# Fitting a nanobody to a fungal thioesterase domain protein

The surface this nanobody covered was mostly helical: a greasy strip of methionines and leucines, bordered by arginines and acidic side chains. It belonged to a thioesterase domain-containing protein from Dothideomycetes. The structures were all models, and each gain, loss or tie in binding was computed rather than measured.

Target: MADTSAFQQRMADMKEMFQGLEPEDRIMLILRGIQTLDDRFTAEFFDDTFKFVGVTRPKDGTAVVTFSFPVKKFYTNIMGSLHGGAQATIFDAVTTLALQAVAEPEKGQWLEGGGVSRTLNVTYLRPAPEGERVLLECEVVHAGKRLCLLRGVMKRERDGAIISTCEHNKSVVERGNDWKL

Starting nanobody: EVQLLESGGGLVQAGDSLRLSCAASGRTRRLLSMGWFRQAPGKEREFVAAILLPVDATYYADSVKGRFTISRDNAKNTVYLQMNSLKPEDTAIYYCAADTDLFVVGRWRRNGGAYWGQGTQVTVSS

Folding the sequences together gives this model.
């Protein structure tokens, strides 16, 4: 069981590591860390076929981070299409990674576990059968001091048709009063 | 499990170069970091260099910056330590270490990795 001092040390270690890395490298490192976990709920969703594609920054303080993955059989519903719950799980984890594109390591902003989700709203528009390649665009719409708004869009890679969309609101964990676990 | 095998140690003269190798075997697909520690006689083990495998980010102790280079051969699961301009104070047993934990950089400086090799002796004569 982790205690408060162990958690604080781990967060300090993370800040030190990330201050020396470009945003793209931070995203790839975190994704690879997720891909190596084998004892978490999400372990089955992120294998080596889940790829970071790139980052664009349409304007200051925002970013779009793009990933690509194939619909694997494990992720399908009984009709053979990408499961709605799998989409929600992927959106939850992966839109949070997009914060690294706007995070400021020197200030500790959004590097401290990516905050907590307040809402995760997914709209399902089209099926994606097994074998379909999905392009997942994760947008940082706004990243403030205490709240952020993230958006996700899953598209069929072959023609750009929208599979689903996500709106993900997150908040920081309150830290200013030496919170105990 | 992961096994680490160091090689390339030996006796050299001050100013010479030497390359250490660390070959990883076993369940290596999950490794996120590899690196080197050293221990001189009568001294505590100290961090030398580390590499974060997914992104090839490298870290060095101040005492070796500019002289030592850590690199890897991804195809062979092998990490190298190129040691140039060797000094007598570089004499030590060099240990390879590795880990699967994402958040290990500060931990490397304090504790090293979860997996350790047996060490290889490097002796630098004046």
């Amino acid at each position: 069981m982790a205690d408060t001092s162990a958690f604080q040390q781990r967060m300090a270690d993370m800040k030190e590591m990330f201050q020396g890395l470009e945003p793209e490298d931070r995203i790839m490192l975190i994704l690879r860390g997720i891909q190596t976990l084998d004892d978490r709920f999400t372990a089955e969703f992120f294998d080596d076929t889940f790829k970071f594609v790139g980052v664009t920054r349409p304007k200051d303080g925002t970013a779009v981070v793009t990933f690509s993955f194939p619909v694997k059989k494990f992720y399908t519903n009984i009709m053979g299409s990408l499961h709605g719950g799998a989409q929600a799980t992927i959106f939850d984890a992966v839109t949070t990674l997009a914060l690294q594109a706007v995070a400021e390591p020197e200030k500790g902003q959004w590097l401290e576990g990516g905050g907590v989700s307040r809402t995760l709203n997914v709209t399902y528009l089209r099926p994606a059968p097994e074998g379909e390649r999905v392009l997942l665009e994760c947008e940082v719409v706004h990243a403030g001091k205490r709240l952020c708004l993230l958006r996700g869009v899953m598209k069929r890679e072959r023609d750009g048709a929208i599979i689903s969309t996500c709106e993900h609101n997150k908040s920081v964990v309150e830290r200013g009063n030496d919170w105990k676990l | 499990e992961v096994q680490l095998l160091e090689s390339g140690g030996g006796l050299v003269q001050a100013g010479d170069s030497l390359r250490l190798s660390c070959a990883a075997s076993g369940r290596t697909r999950r490794l996120l970091s590899m690196g080197w520690f050293r221990q001189a006689p009568g001294k505590e083990r100290e961090f030398v260099a580390a590499i974060l495998l997914p992104v090839d980010a490298t870290y060095y102790a101040d005492s070796v910056k500019g002289r030592f280079t850590i690199s890897r051969d991804n195809a062979k699961n092998t990490v190298y330590l190129q040691m140039n301009s060797l000094k007598p104070e570089d004499t030590a047993i060099y240990y390879c270490a590795a880990d699967t934990d994402l958040f290990v950089v500060g931990r490397w400086r304090r504790n090293g990795g979860a997996y350790w090799g047996q060490g290889t002796q490097v002796t630098v004569s004046s």

Residues are numbered sequentially along each chain, not by an antibody scheme. Each mutant was built on and compared with the template, the best design so far.

## 1. V55I

What V55I did, basically, was leave predicted binding as it was. In the binder's CDR2, Val55 rested against the target's Asp25. The longer isoleucine also reached Leu21 and Met28, but CDR3's Phe103 lost touch with the target's Met14. The template stayed.

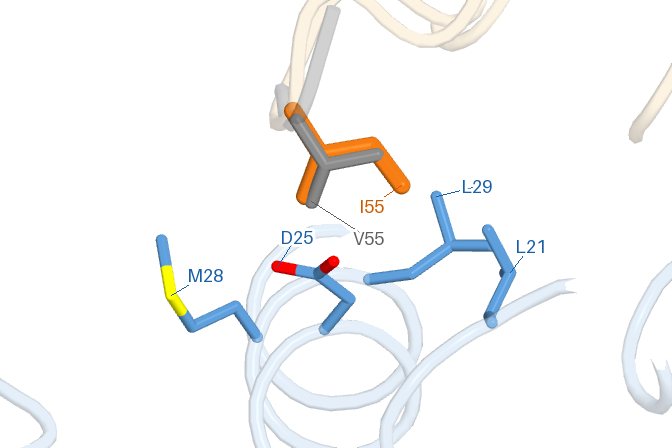
V55I beside target Leu21, Asp25, Met28 and Leu29, with the old side chain gray, the new one orange and target residues blue. Only one of the repeated predictions is pictured each time, with dashes for its possible hydrogen bonds; the text counts only contacts that most of the models share.

## 2. V104L

For modelled binding, V104L was neutral. CDR3's Val104 had no consistent partner, whereas leucine lay against the target's Arg10, Asp13, Met14 and Met17. The binder's Phe103 again lost Met14, so one contact may simply have replaced another. The mutation was not kept.

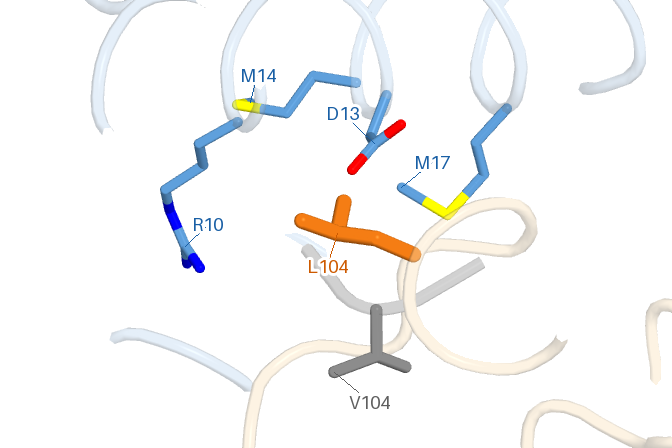
V104L with target Arg10, Asp13, Met14 and Met17.

## 3. L102D

Evaluating L102D suggested poorer binding. Leu102 in CDR3 had nestled against the target's Leu29, and with aspartate the complex could not be modelled reliably. Pressing a charge against a leucine probably cost hydration and offered nothing in return. Leu102 stayed.

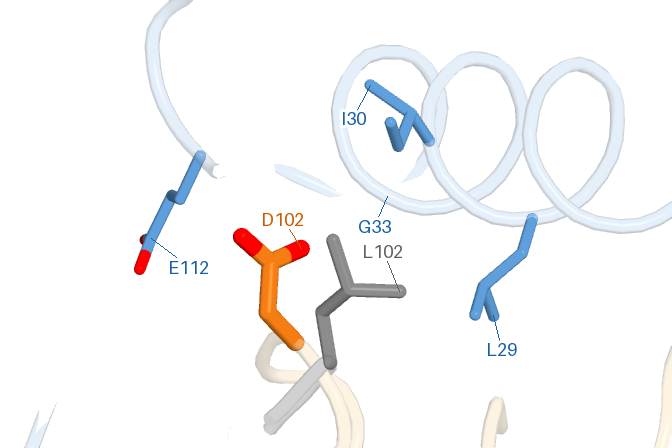
L102D with target Leu29, Ile30, Gly33 and Glu112.

## 4. R29Q/F103H

R29Q/F103H was predicted to be affinity-neutral and was set aside. In CDR1, glutamine preserved Arg29's backbone hydrogen bond to the target's Arg32 but gave up the salt bridge to Asp48. In CDR3, histidine lost Phe103's packing on target Arg10 and Met14. Neither original side chain seemed essential, though a new contact between binder Val104 and target Met17 may have compensated.

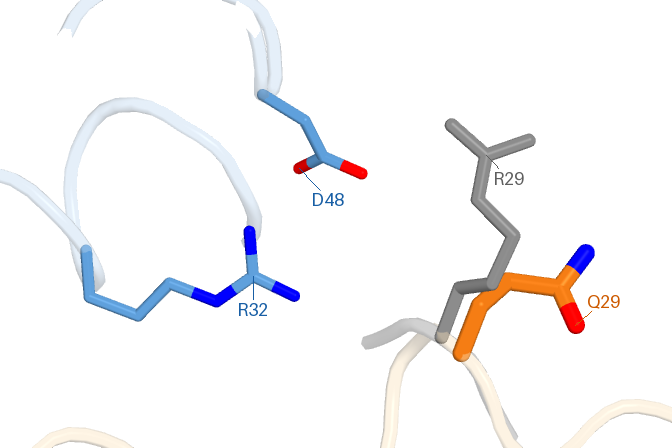
R29Q with target Arg32 and Asp48.

## 5. A57L

The binder with A57L underperformed the template in the predictions and was dropped. CDR2's Ala57 only grazed the target's Leu21. Leucine might seem a natural partner, but it produced no trustworthy pose, leaving the cause unclear.

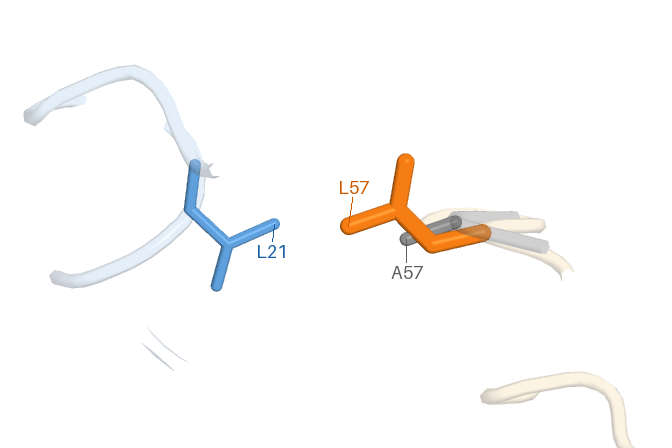
A57L with target Leu21.

## 6. L102I/F103L

What L102I/F103L did was boost predicted binding, and it became the template. Ile102 held the same target residue as before, Leu29. Leu103 just brushed Met17, where phenylalanine had leaned on Arg10 and Met14. The binder's Arg29 also gained a hydrogen bond to the backbone of target Gln35. These contacts did not clearly explain the gain, and neither mutation could be credited alone.

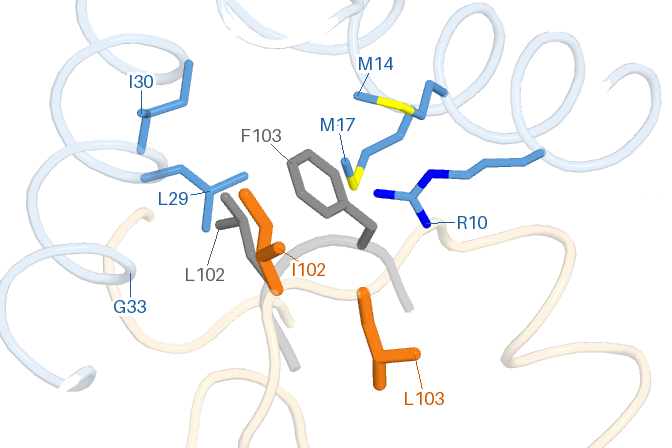
L102I/F103L with target Arg10, Met14, Met17, Leu29, Ile30 and Gly33.

## 7. V55I/G106V

For computed binding, V55I/G106V made little difference. Ile55 added the target's Leu21 to valine's contacts with Asp25 and Met28. In CDR3, Gly106 had skimmed target Asp13 and Glu16, while valine settled against Asp13 and Met17. The extra packing brought no evident benefit, and the template stood.

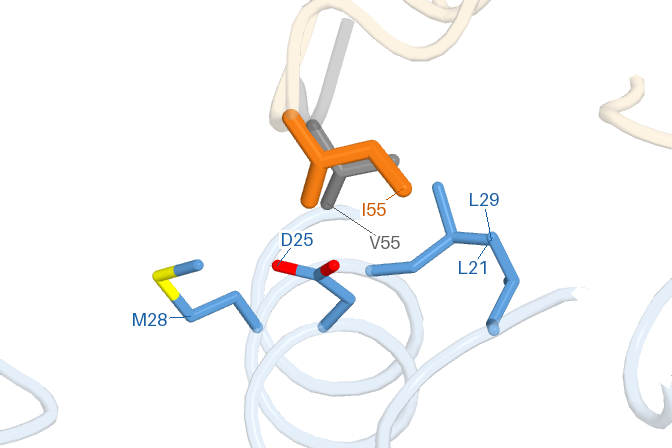
V55I with target Leu21, Asp25, Met28 and Leu29.

## 8. R30E/R107M

Modelling R30E/R107M suggested far poorer binding, with no dependable pose, and it was discarded. CDR1's Arg30 had rested on the target's Thr36 and formed a salt bridge with Asp38, while CDR3's Arg107 hardly met Asp13. Putting a negative charge beside Asp38 was the likelier culprit, although the mutations were never separated.

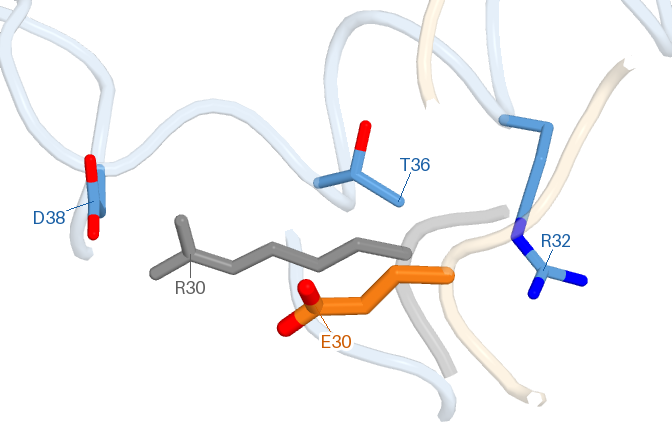
R30E with target Arg32, Thr36 and Asp38.

## 9. P54W/V104K

P54W/V104K was a predicted affinity-reducing change and went no further. CDR2's Pro54 had fitted against the target's Leu29 and Arg32, and Val104 lightly touched Met17. The mutant could not be placed with confidence. Tryptophan may have crowded the compact proline site, or lysine may have been unwelcome beside methionine.

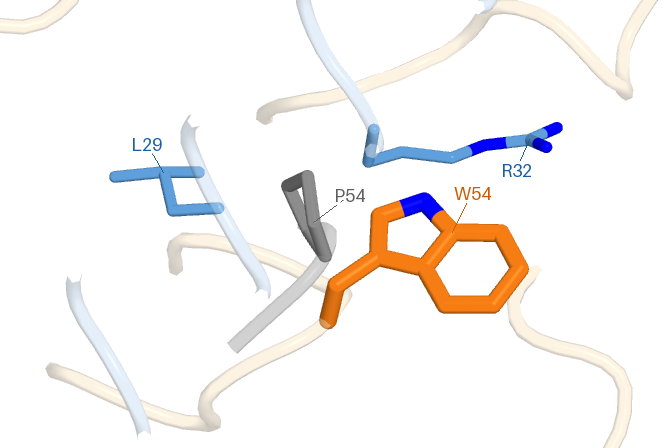
P54W with target Leu29 and Arg32.

## 10. V55I/V104L

The binder with V55I/V104L roughly matched the template's predicted binding and did not replace it. Ile55 extended from the target's Asp25 and Met28 to Leu21 and Leu29. Leu104 turned a faint touch on Met17 into packing across Arg10, Asp13, Met14 and Met17. As when each was tried alone, broader contact brought no advantage.

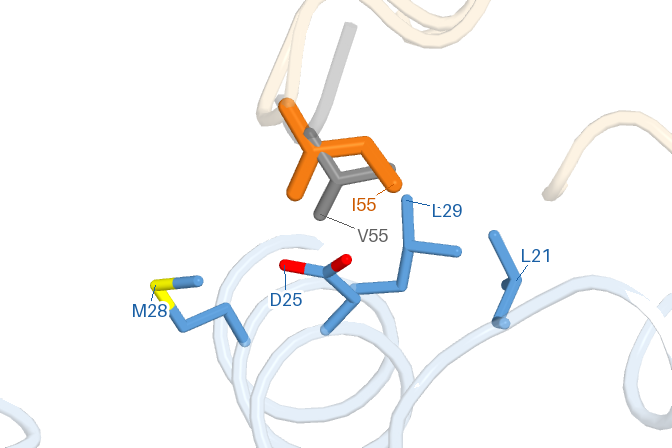
V55I with target Leu21, Asp25, Met28 and Leu29.

## 11. L32G/R107K

What L32G/R107K did was reduce predicted binding, so it was left behind. The binder's Leu32, in CDR1, had lain against the target's Arg32, and no reliable pose emerged without it. Glycine removed that side chain and may have loosened the loop. Lysine preserved the charge of Arg107 near target Asp13, making it the weaker suspect.

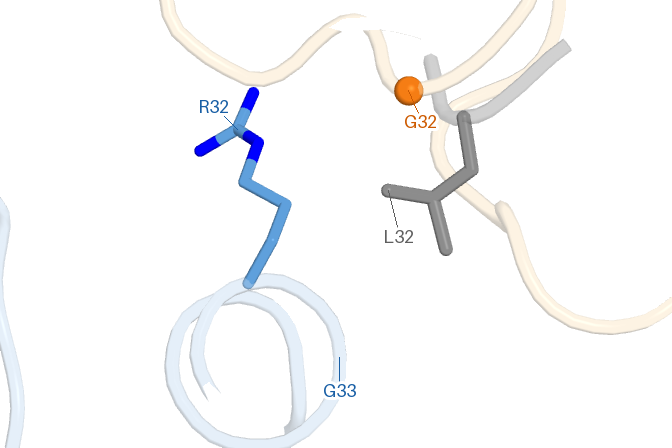
L32G with target Arg32 and Gly33.

## 12. A57K

For modelled binding, A57K was beneficial, and it became the template. Where alanine had scarcely reached the target's Leu21, lysine packed against it and hydrogen-bonded to the backbone of Gly20. Given leucine's earlier result, this site seemed to suit a slender, flexible chain with a polar tip better than branched hydrophobic bulk.

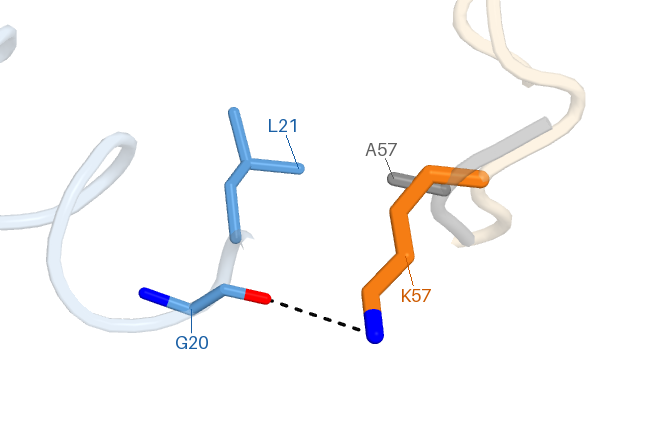
A57K with target Gly20 and Leu21.

## 13. V55I/V105L

Evaluating V55I/V105L suggested better binding, and both mutations were carried forward. Ile55 added the target's Leu29 to Asp25 and Met28. CDR3's Leu105 kept valine's hold on Met17 and also reached Glu16. The binder's Tyr59 and Val104 closed in on Met17, and its Arg30 gained a salt bridge to Asp39, although Lys57 lost its hydrogen bond.

V55I's earlier ties pointed toward Leu105 as the source of the gain, but V105L was never tested alone.

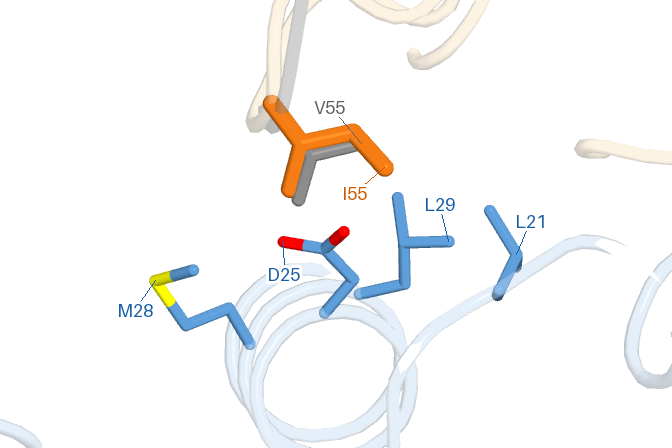
V55I with target Leu21, Asp25, Met28 and Leu29.

## 14. V104G

V104G was predicted to lower affinity, and valine was retained. Val104 now sat against the target's Met17, and glycine made no lasting contact. The binder also lost Tyr59's packing on Met17, Leu105's on Glu16 and Arg30's salt bridge to Asp39. Valine probably helped brace the loop as well as cover the methionine.

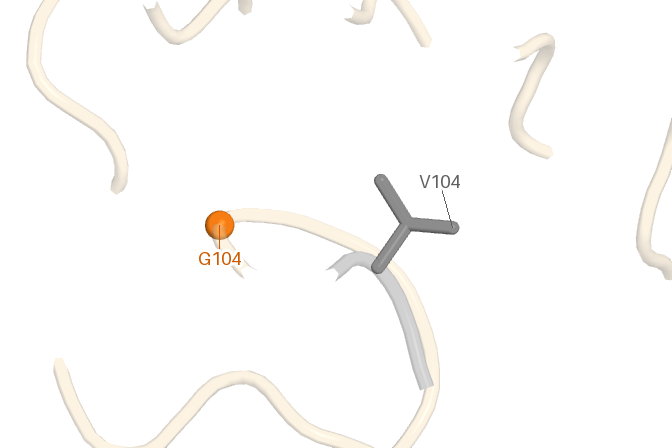
V104G, with the old binder overlaid on the new pose and no target residue near enough to draw.

## 15. G106V

The binder with G106V fell far below the template in predicted binding and was rejected. Gly106 had made a backbone hydrogen bond to the target's Glu16. Valine pressed against Asp13 and Glu16 instead. The binder's Arg109 gained a salt bridge to Glu16, but Val104 lost Met17, Leu105 lost Glu16 and Arg30 lost Asp39.

G106V had been tolerated alongside V55I on an earlier template, which lacked that hydrogen bond. The loop's newer fit apparently left less room for a side chain.

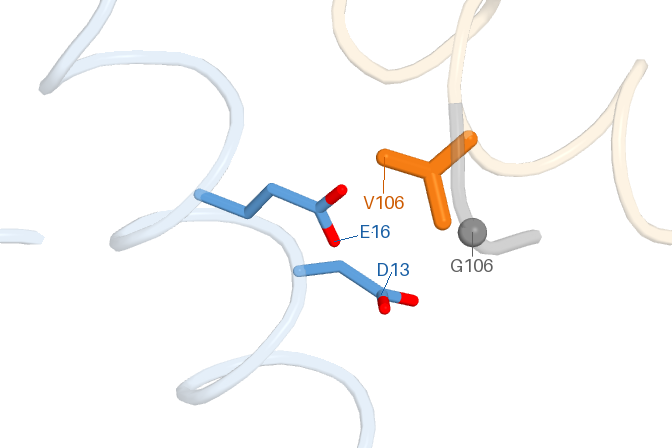
G106V with target Asp13 and Glu16.

## What this target wants

The best design came from mutant 13 and carried V55I/A57K/L102I/F103L/V105L. It had a confidently modelled interface and was predicted to bind far better than the starting nanobody.

Final nanobody: EVQLLESGGGLVQAGDSLRLSCAASGRTRRLLSMGWFRQAPGKEREFVAAILLPIDKTYYADSVKGRFTISRDNAKNTVYLQMNSLKPEDTAIYYCAADTDILVLGRWRRNGGAYWGQGTQVTVSS

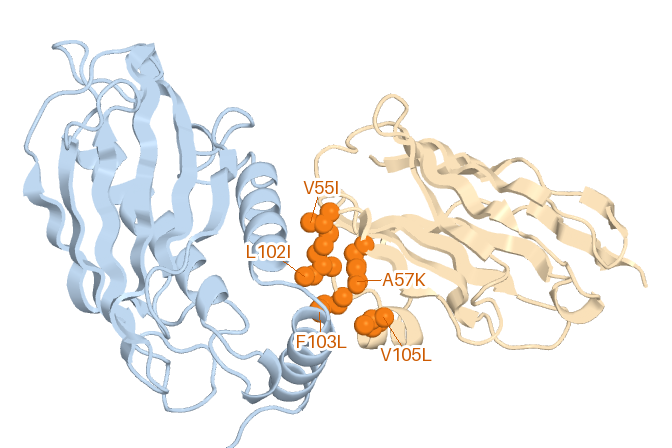
The final complex, with the target pale blue, the binder pale orange and the mutated side chains as orange spheres.

The predictions favored medium-sized aliphatic side chains over the greasy strip. The binder's Leu103, Val104 and Leu105 surrounded the target's Met17, helped by Leu52 and Tyr59. Its Pro54, Ile55 and Ile102 covered the target's Leu29.

Around the rim, the favored design matched charges: binder Arg30 with target Asp38 and Asp39, Arg110 with Asp13, and Asp101 with Arg10. It also placed Lys57 beside target Leu21 and Leu32 against target Arg32, and kept glycine at binder position 106 next to Glu16.

The predictions argued against aspartate at binder position 102, leucine at 57, glycine at 104 and, in the final loop, valine at 106. Paired mutations cast less certain doubt on an acid at 30, glycine at 32, tryptophan at 54 and lysine at 104. Simply enlarging a hydrophobic side chain to touch more of the target was often not enough.